The starting design is an 86-residue minibinder with three helices, set against a winged helix-turn-helix transcriptional regulator from Cytophagales.

Target sequence: MVGQTATRFSACLLFSANALARATTAIGDAAFSRFGLSYSHAYLLSEVAVMPGATPSYLSQQLYLTPSTVTRLIEKLEQKGLVTRRPDGKNTLVYATEAGQALVPAITDAWQQNWDTFKGLLGDEEALKLTERVFKAADALSGKP

Starting design: SLKALLKEWRKLQKKRMAAWQRHERNQRRRRSGGSGDEEEEEEEEREFRKKFRKLRKRIEAAREAAWKAAMSSSSSGNDEFFAFLF

Helix 1 of the binder runs from the target's V50, M51 and P52 to its strand residues R86, L93 and Y95. Helix 2 meets target E47, Y58 and D88, then reaches toward E132. Helix 3 and the tail rest against the target's helical surface around W111, W115 and L128.

Every structure and binding outcome here is a computed prediction, and none has been measured. Each variant is compared with the parent sequence, the best design up to that point. Mutations are always in the binder.

## Variant 1

Q: Binder W20 lies against target R86 and L93, F82 against target T108, W111 and Q112, and S74 and S75 have no steady partner. Is W20F+S74G+S75T+F82W positive, negative or null for predicted affinity?

A: Positive, most likely, and it becomes the parent sequence. F20 adds target D88 to its contacts, W82 trades target T108 for W115, and binder E24 gains a salt bridge to target R86. G74 and T75 touch little or nothing. The smaller ring may fit the strands better, though no single mutation can take credit.

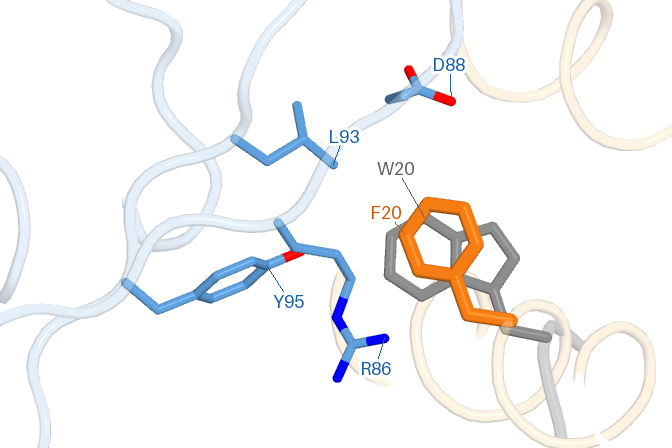
W20F beside target R86, D88 and L93, with the old side chain gray, the new one orange and target residues blue. Throughout, dashed lines are the polar contacts of just the one model drawn; some don't hold up in repeat predictions, and the text doesn't count them.

## Variant 2

Q: Binder R10 and Q13 touch target P52 and hydrogen-bond to the target backbone, Q13 also bonds to target Y95, and E24 pairs with target R86. What is the predicted binding outcome of R10K+Q13S+E24D?

A: An improvement, so these mutations carry forward. K10 rests on target V50 and P52, S13 keeps the backbone bond to P52 but leaves Y95, and D24 keeps the salt bridge. Shorter side chains may make these contacts with less loss of flexibility.

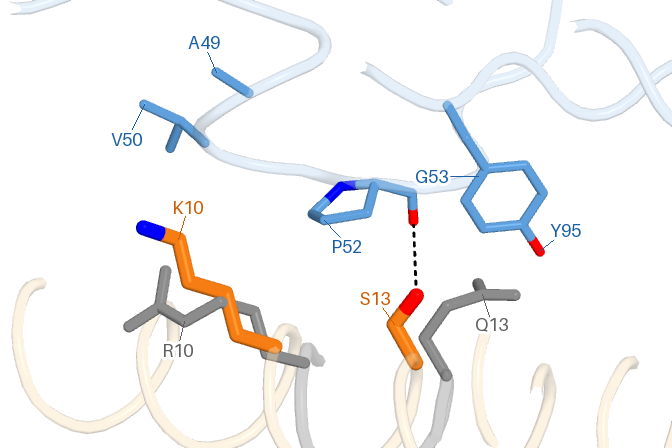
Q13S and R10K near target V50, P52 and Y95.

## Variant 3

Q: Binder K10 touches target V50 and P52, R16 and D24 pair with target D88 and R86, and L85 grazes target W111. What would you expect K10Y+R16V+D24Y+L85Y to do to binding strength?

A: Probably weaken it greatly. The model cannot place this variant reliably, so its contacts are unknown. Removing the charges behind both salt bridges is a plausible cause.

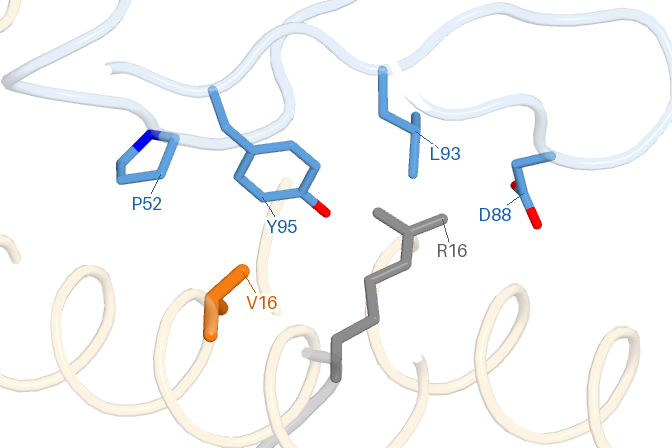
R16V laid onto the earlier design's pose, near target D88 and L93.

## Variant 4

Q: Binder K7 and N78 have no steady partner here, while W82 touches target W115 and F86 touches target T108. Does K7R+N78L+W82F+F86Q raise, lower or preserve predicted binding?

A: It roughly preserves it, and the parent sequence stays. L78 reaches target W115 and L128, F82 still meets W115, and Q86 only brushes the target. Small gains and losses may cancel.

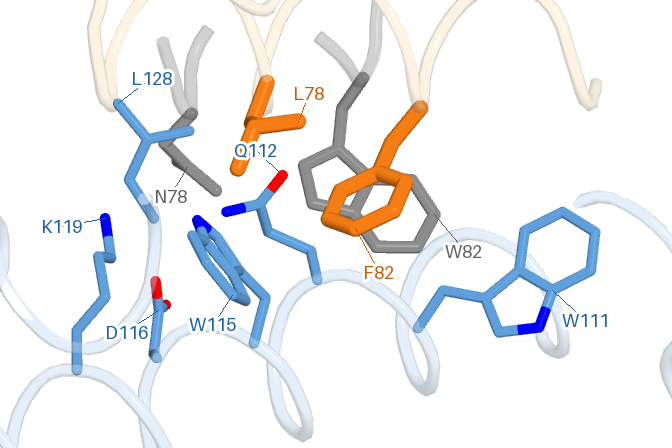
N78L and W82F near target W111, W115 and L128.

## Variant 5

Q: Binder Q21 and D79 make no lasting contact, and F86 rests on target T108. Would Q21E+D79E+F86Q be expected to lose grip on the target?

A: No, its predicted grip stays about the same, and it is set aside. Neither glutamate finds a partner, and Q86 skims target T108. The ring at the binder's end seems dispensable.

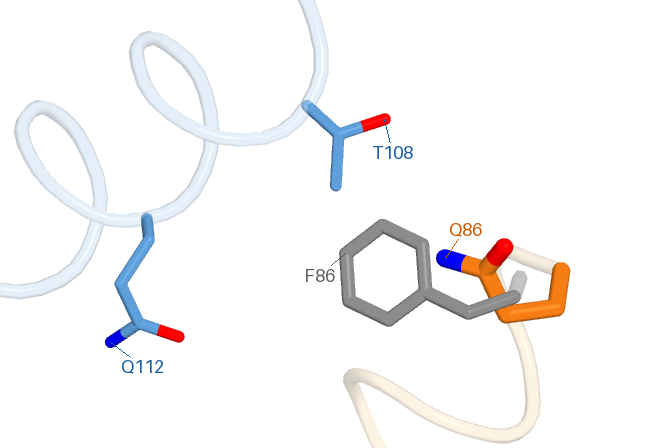
F86Q beside target T108 and Q112.

## Variant 6

Q: Binder K10 touches target V50 and P52, F20 covers target R86 and L93, R63 bonds to target E47 and Y58, and W67 meets target E132. True or false: K10M+F20G+R63K+W67F is predicted to outperform the parent sequence.

A: False, it is predicted to underperform badly. K63 keeps both bonds, M10 retains only target P52, and F67 shifts to target F135. G20 makes a backbone hydrogen bond to target R86 but has no side chain to cover L93. Glycine also destabilizes helices, making it a likely contributor.

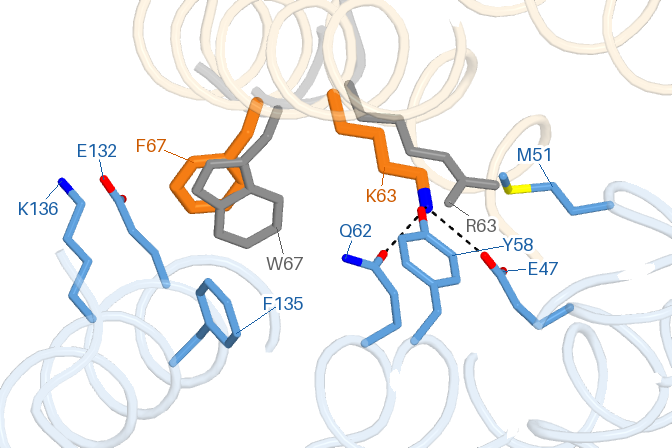
R63K and W67F near target E47, Y58, E132 and F135.

## Variant 7

Q: Binder F20 covers target R86 and L93, R49 pairs with target D88, G74 grazes target L128, and F86 touches target T108. Rate F20D+R49N+G74Y+F86L as positive, negative or null for predicted affinity.

A: Negative, most likely. D20 puts a negative charge near target D88, which loses its salt bridges to both binder position 49 and binder R16. That probably outweighs the new contacts of Y74 with target L128 and K129, and of L86 with target W111.

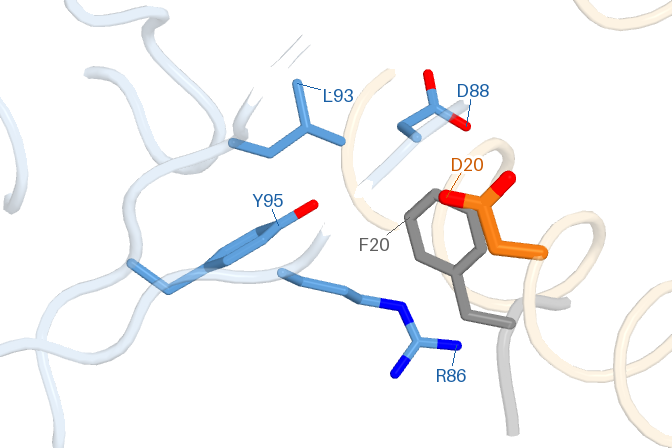
F20D among target R86, D88 and L93.

## Variant 8

Q: Binder S13 bonds to the backbone of target P52, D24 pairs with target R86, E38 is free, and G74 skims target L128. What binding outcome is predicted for S13Q+D24E+E38G+G74D?

A: A reduction. Q13 bonds to target Y95 in place of the P52 backbone, E24 keeps the salt bridge, and G38 and D74 have no steady partner. Restoring the starting residues at 13 and 24 may undo the earlier gain, though glycine in helix 2 could also cost something.

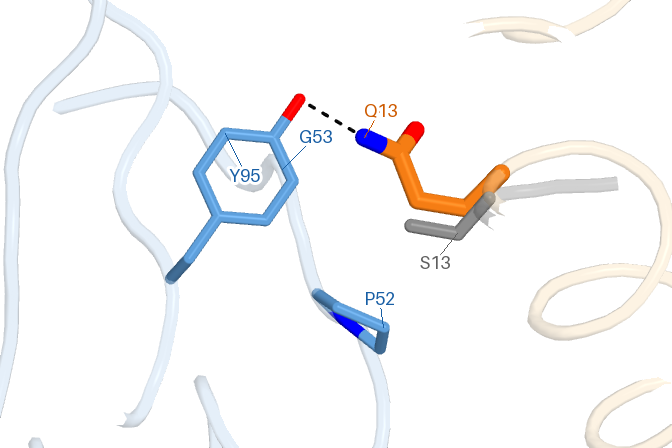
S13Q near target P52, G53 and Y95.

## Variant 9

Q: Binder F20 sits on target R86 and L93, while S1, G33 and D37 make no steady contact. What, if anything, would you expect S1G+F20M+G33S+D37E to do to binding strength?

A: Probably nothing much, so the parent sequence stands. M20 covers the same residues and adds a backbone hydrogen bond to target R86, while the other positions remain free. A flexible hydrophobic side chain apparently can replace the ring.

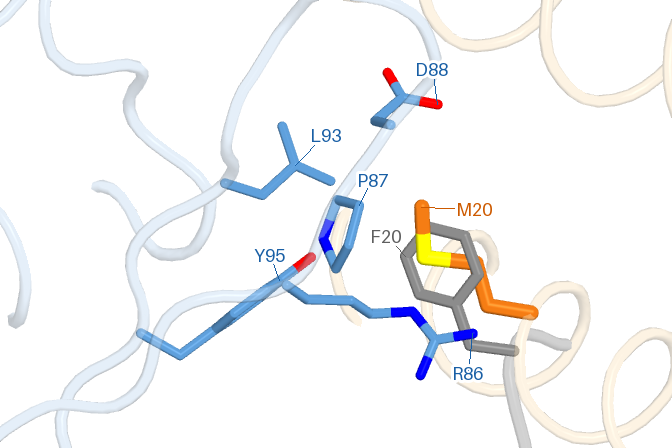
F20M beside target R86, D88 and L93.

## Variant 10

Q: Binder S13 bonds to target P52, R16 pairs with target D88 and touches L93, G74 brushes target L128, and N78 is free. Indicate whether S13A+R16H+G74I+N78L raises, lowers or preserves predicted binding.

A: It lowers it sharply. A13 lacks the hydroxyl for the hydrogen bond, and the shorter, mostly neutral H16 only grazes target D88 and L93. L78 again reaches target W115 and L128, but evidently cannot offset the likely damage along helix 1.

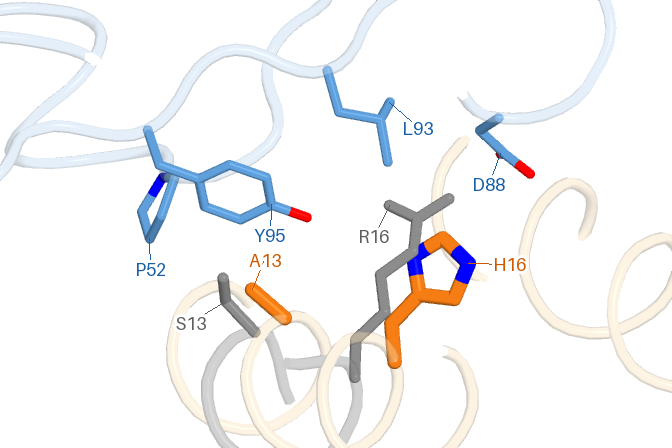
R16H and S13A near target P52, D88 and L93.

## Variant 11

Q: Binder D24 pairs with target R86, I59 rests on target M51, and R63 bonds to target E47 and Y58. If D24S+I59Y+R63E were made, would its predicted grip loosen?

A: Yes, severely in the prediction, and no trustworthy arrangement emerges. E63 would face the like charge of target E47, S24 cannot form a salt bridge, and Y59 might crowd target M51. Any of these could contribute.

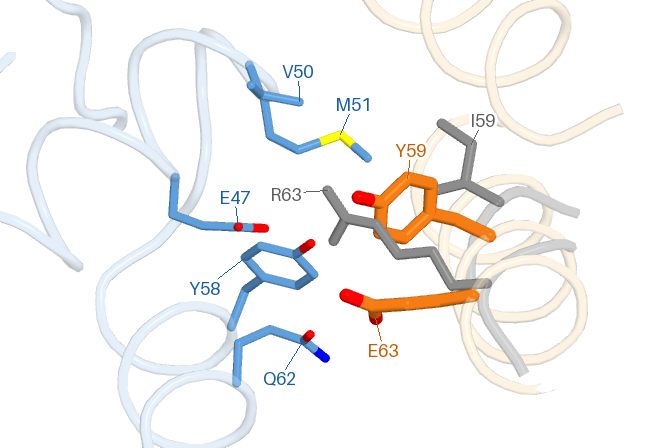
R63E and I59Y near target E47, M51 and Y58.

## Variant 12

Q: Binder Q27, K51, N78 and D79 all lack steady target contacts. True or false: Q27R+K51R+N78L+D79E would be expected to bind better than the parent sequence.

A: True, it is predicted to outperform it and becomes the new parent sequence. L78 nestles among target W111, W115, L128 and T131. E79 lies against both tryptophans, hydrogen-bonds to W115 and pairs with target K119, despite the nearby negative D116. R51 stays free, and R27 approaches the like charge of target R86. N78L and D79E each appeared earlier in variants that brought no gain, so they may work together to seat helix 3.

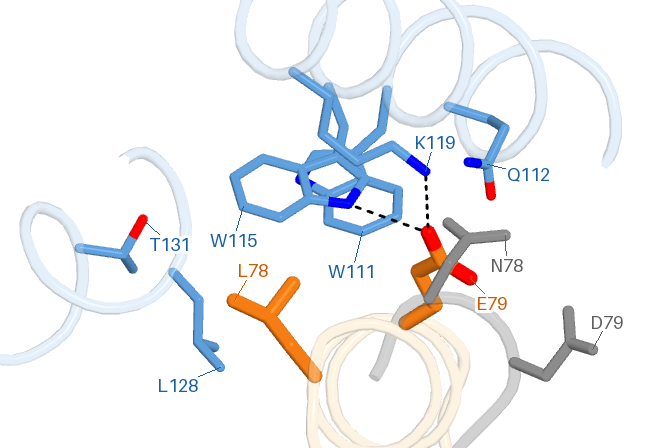
D79E and N78L near target W111, W115, K119 and L128, with the old binder laid onto the new pose.

## Variant 13

Q: Binder L6 touches target V50 and M51, M17 touches target Y95, E45 sits near target D88, and E79 bonds to target W115 and K119. Is L6M+M17R+E45S+E79R positive, negative or null for predicted affinity?

A: Negative, most likely. M6 and R17 keep their partners, and S45 removes a pairing of like charges. R79 turns to target D109 and Q112, abandoning W115 and K119, while binder T75 and L78 also lose contacts. The charge reversal probably unsettles helix 3.

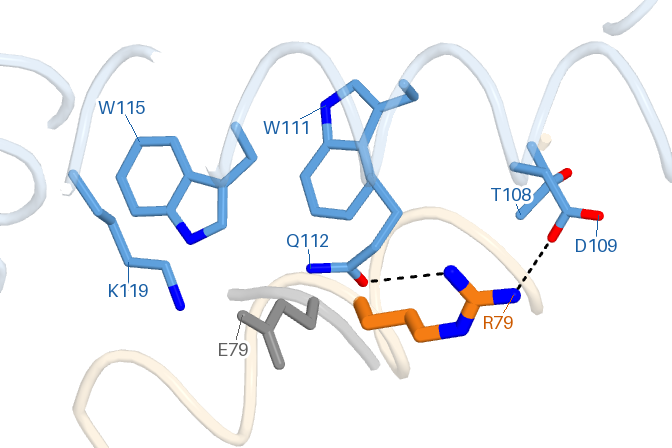
E79R among target D109, Q112, W115 and K119.

## Variant 14

Q: Binder F20 touches target R86, D88 and L93, R49 pairs with target D88, and M71 lies on target L128 and E132. What is the predicted binding outcome of F20W+R49V+M71F?

A: A reduction. W20 and V49 both lose target D88, and binder R16 slips off target L93, although F71 adds target T131. The weakened hold around D88 is the likelier cause.

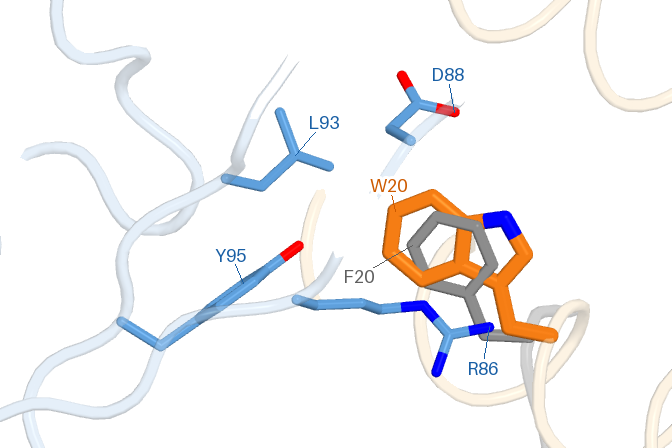
F20W beside target R86, D88 and L93.

## Variant 15

Q: Binder S13 bonds to target P52, F20 covers target R86, D88 and L93, R49 pairs with D88, and R56 lies along target Y58. How would you expect S13I+F20D+R49H+R56I to affect binding strength?

A: Probably weaken it a great deal. I13 swaps the backbone bond for contact with target Y95, H49 offers target D88 only a hydrogen bond, and I56 keeps target Y58. D20 gains a salt bridge to target R86 but leaves L93, suggesting that a charge pair cannot replace hydrophobic cover here.

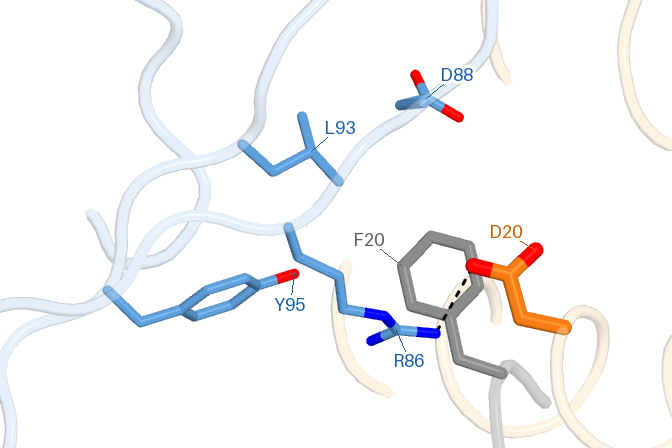
F20D near target R86, D88 and L93.

## Variant 16

Q: Binder D24 pairs with target R86, and L78 sits among target W111, W115, L128 and T131. Binder E60 grazes target Y58, Q61 and Q62, and F84 grazes target V50. Does D24E+E60T+L78H+F84L raise, lower or preserve predicted binding?

A: It lowers it. E24 loses the salt bridge, the more polar H78 keeps only target W115 and L128, and T60 and L84 lose touch. The changes at 24 and 78 seem the most costly.

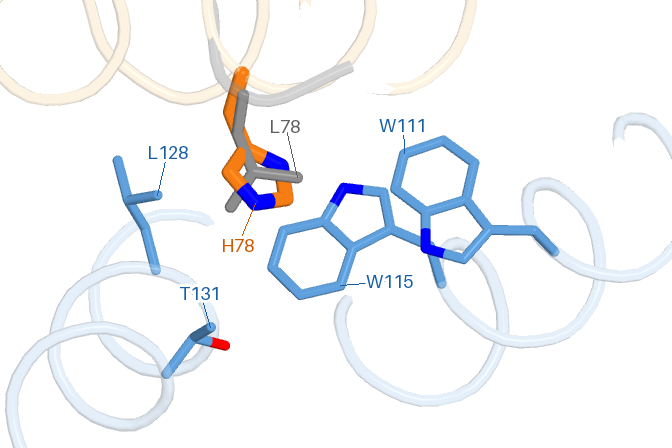
L78H among target W111, W115, L128 and T131.

## Variant 17

Q: Binder G36 and F86 have no steady partner here, and E45 lies near the like charge of target D88. Would G36A+E45M+F86Q be expected to lose grip?

A: No, its predicted grip is about the same, and the parent sequence stays. M45 skims target D88 and Q86 touches target T108, while binder W67 loses target K136 and L78 loses target T131. Relieving the repulsion at 45 brings no evident net benefit.

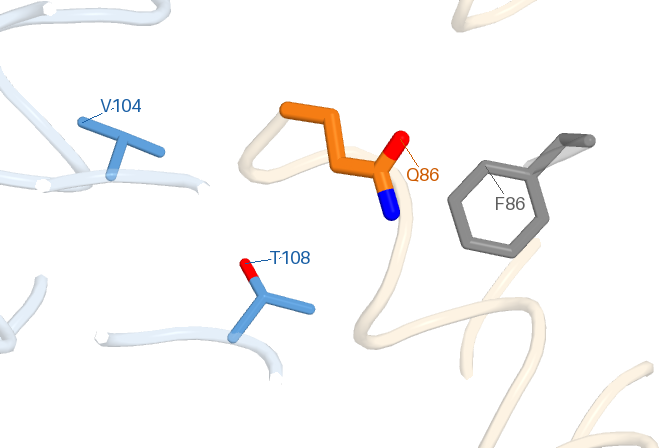
F86Q near target V104 and T108, with the old binder laid onto the new pose.

## Variant 18

Q: Binder R16 touches target L93, F20 covers target R86, D88 and L93, R49 pairs with D88, and E60 brushes target Y58, Q61 and Q62. True or false: R16V+F20N+R49E+E60A is predicted to outperform the parent sequence.

A: False, it is predicted to underperform. V16 hardly reaches the target, N20 keeps only target R86, E49 merely grazes target N91, and A60 is free. Losing both the cover over L93 and the positive partner for D88 probably explains the drop.

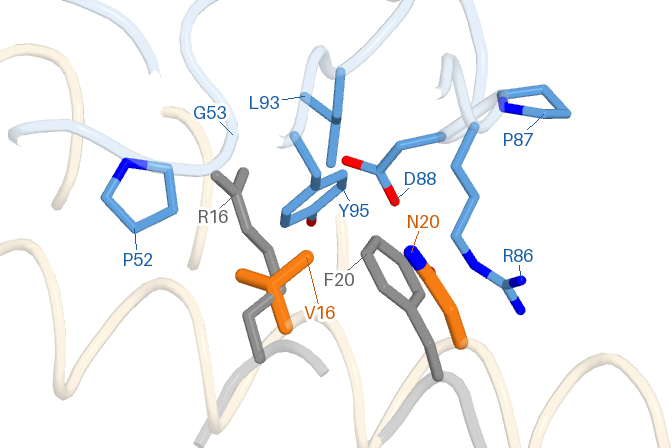
F20N and R16V near target R86, D88 and L93.

## What this target wants

The best design is variant 12, which also carries the mutations of variants 1 and 2. It is predicted to bind far better than the start, with a confidently modelled interface.

Final design: SLKALLKEWKKLSKKRMAAFQRHDRNRRRRRSGGSGDEEEEEEEEREFRKRFRKLRKRIEAAREAAWKAAMSSGTSGLEEFWAFLF

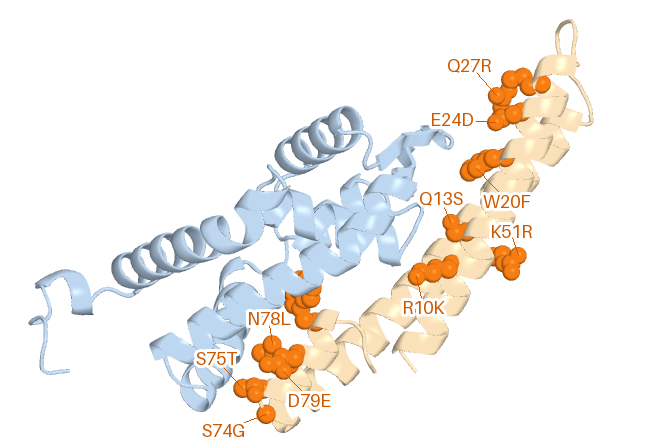
The final complex, with the target pale blue, the binder pale orange and side chains that differ from the start as orange spheres.

Mutations always came in groups, so preferences at single positions are inferences. At the target's strands, the predictions favor phenylalanine or methionine at binder position 20 over L93, flanked by R16, with binder D24 pairing with target R86 and binder R49 with target D88. Along the target's V50 to P52 stretch, they favor the nonpolar contacts of binder L6, W9, K10 and I59, and a small hydrogen-bond donor, serine, at 13. Binder R63 suits target E47 and Y58.

On the target's helical surface, they favor hydrophobic binder W67, M71 and L78, an aromatic residue at 82, and E79 reaching target W115 and K119. Binder position 86 tolerates glutamine.

The predictions argue against glycine or short polar residues at binder position 20, against giving up the arginines at 16 and 49 or the serine at 13, and against reversing the charge at 63 or 79.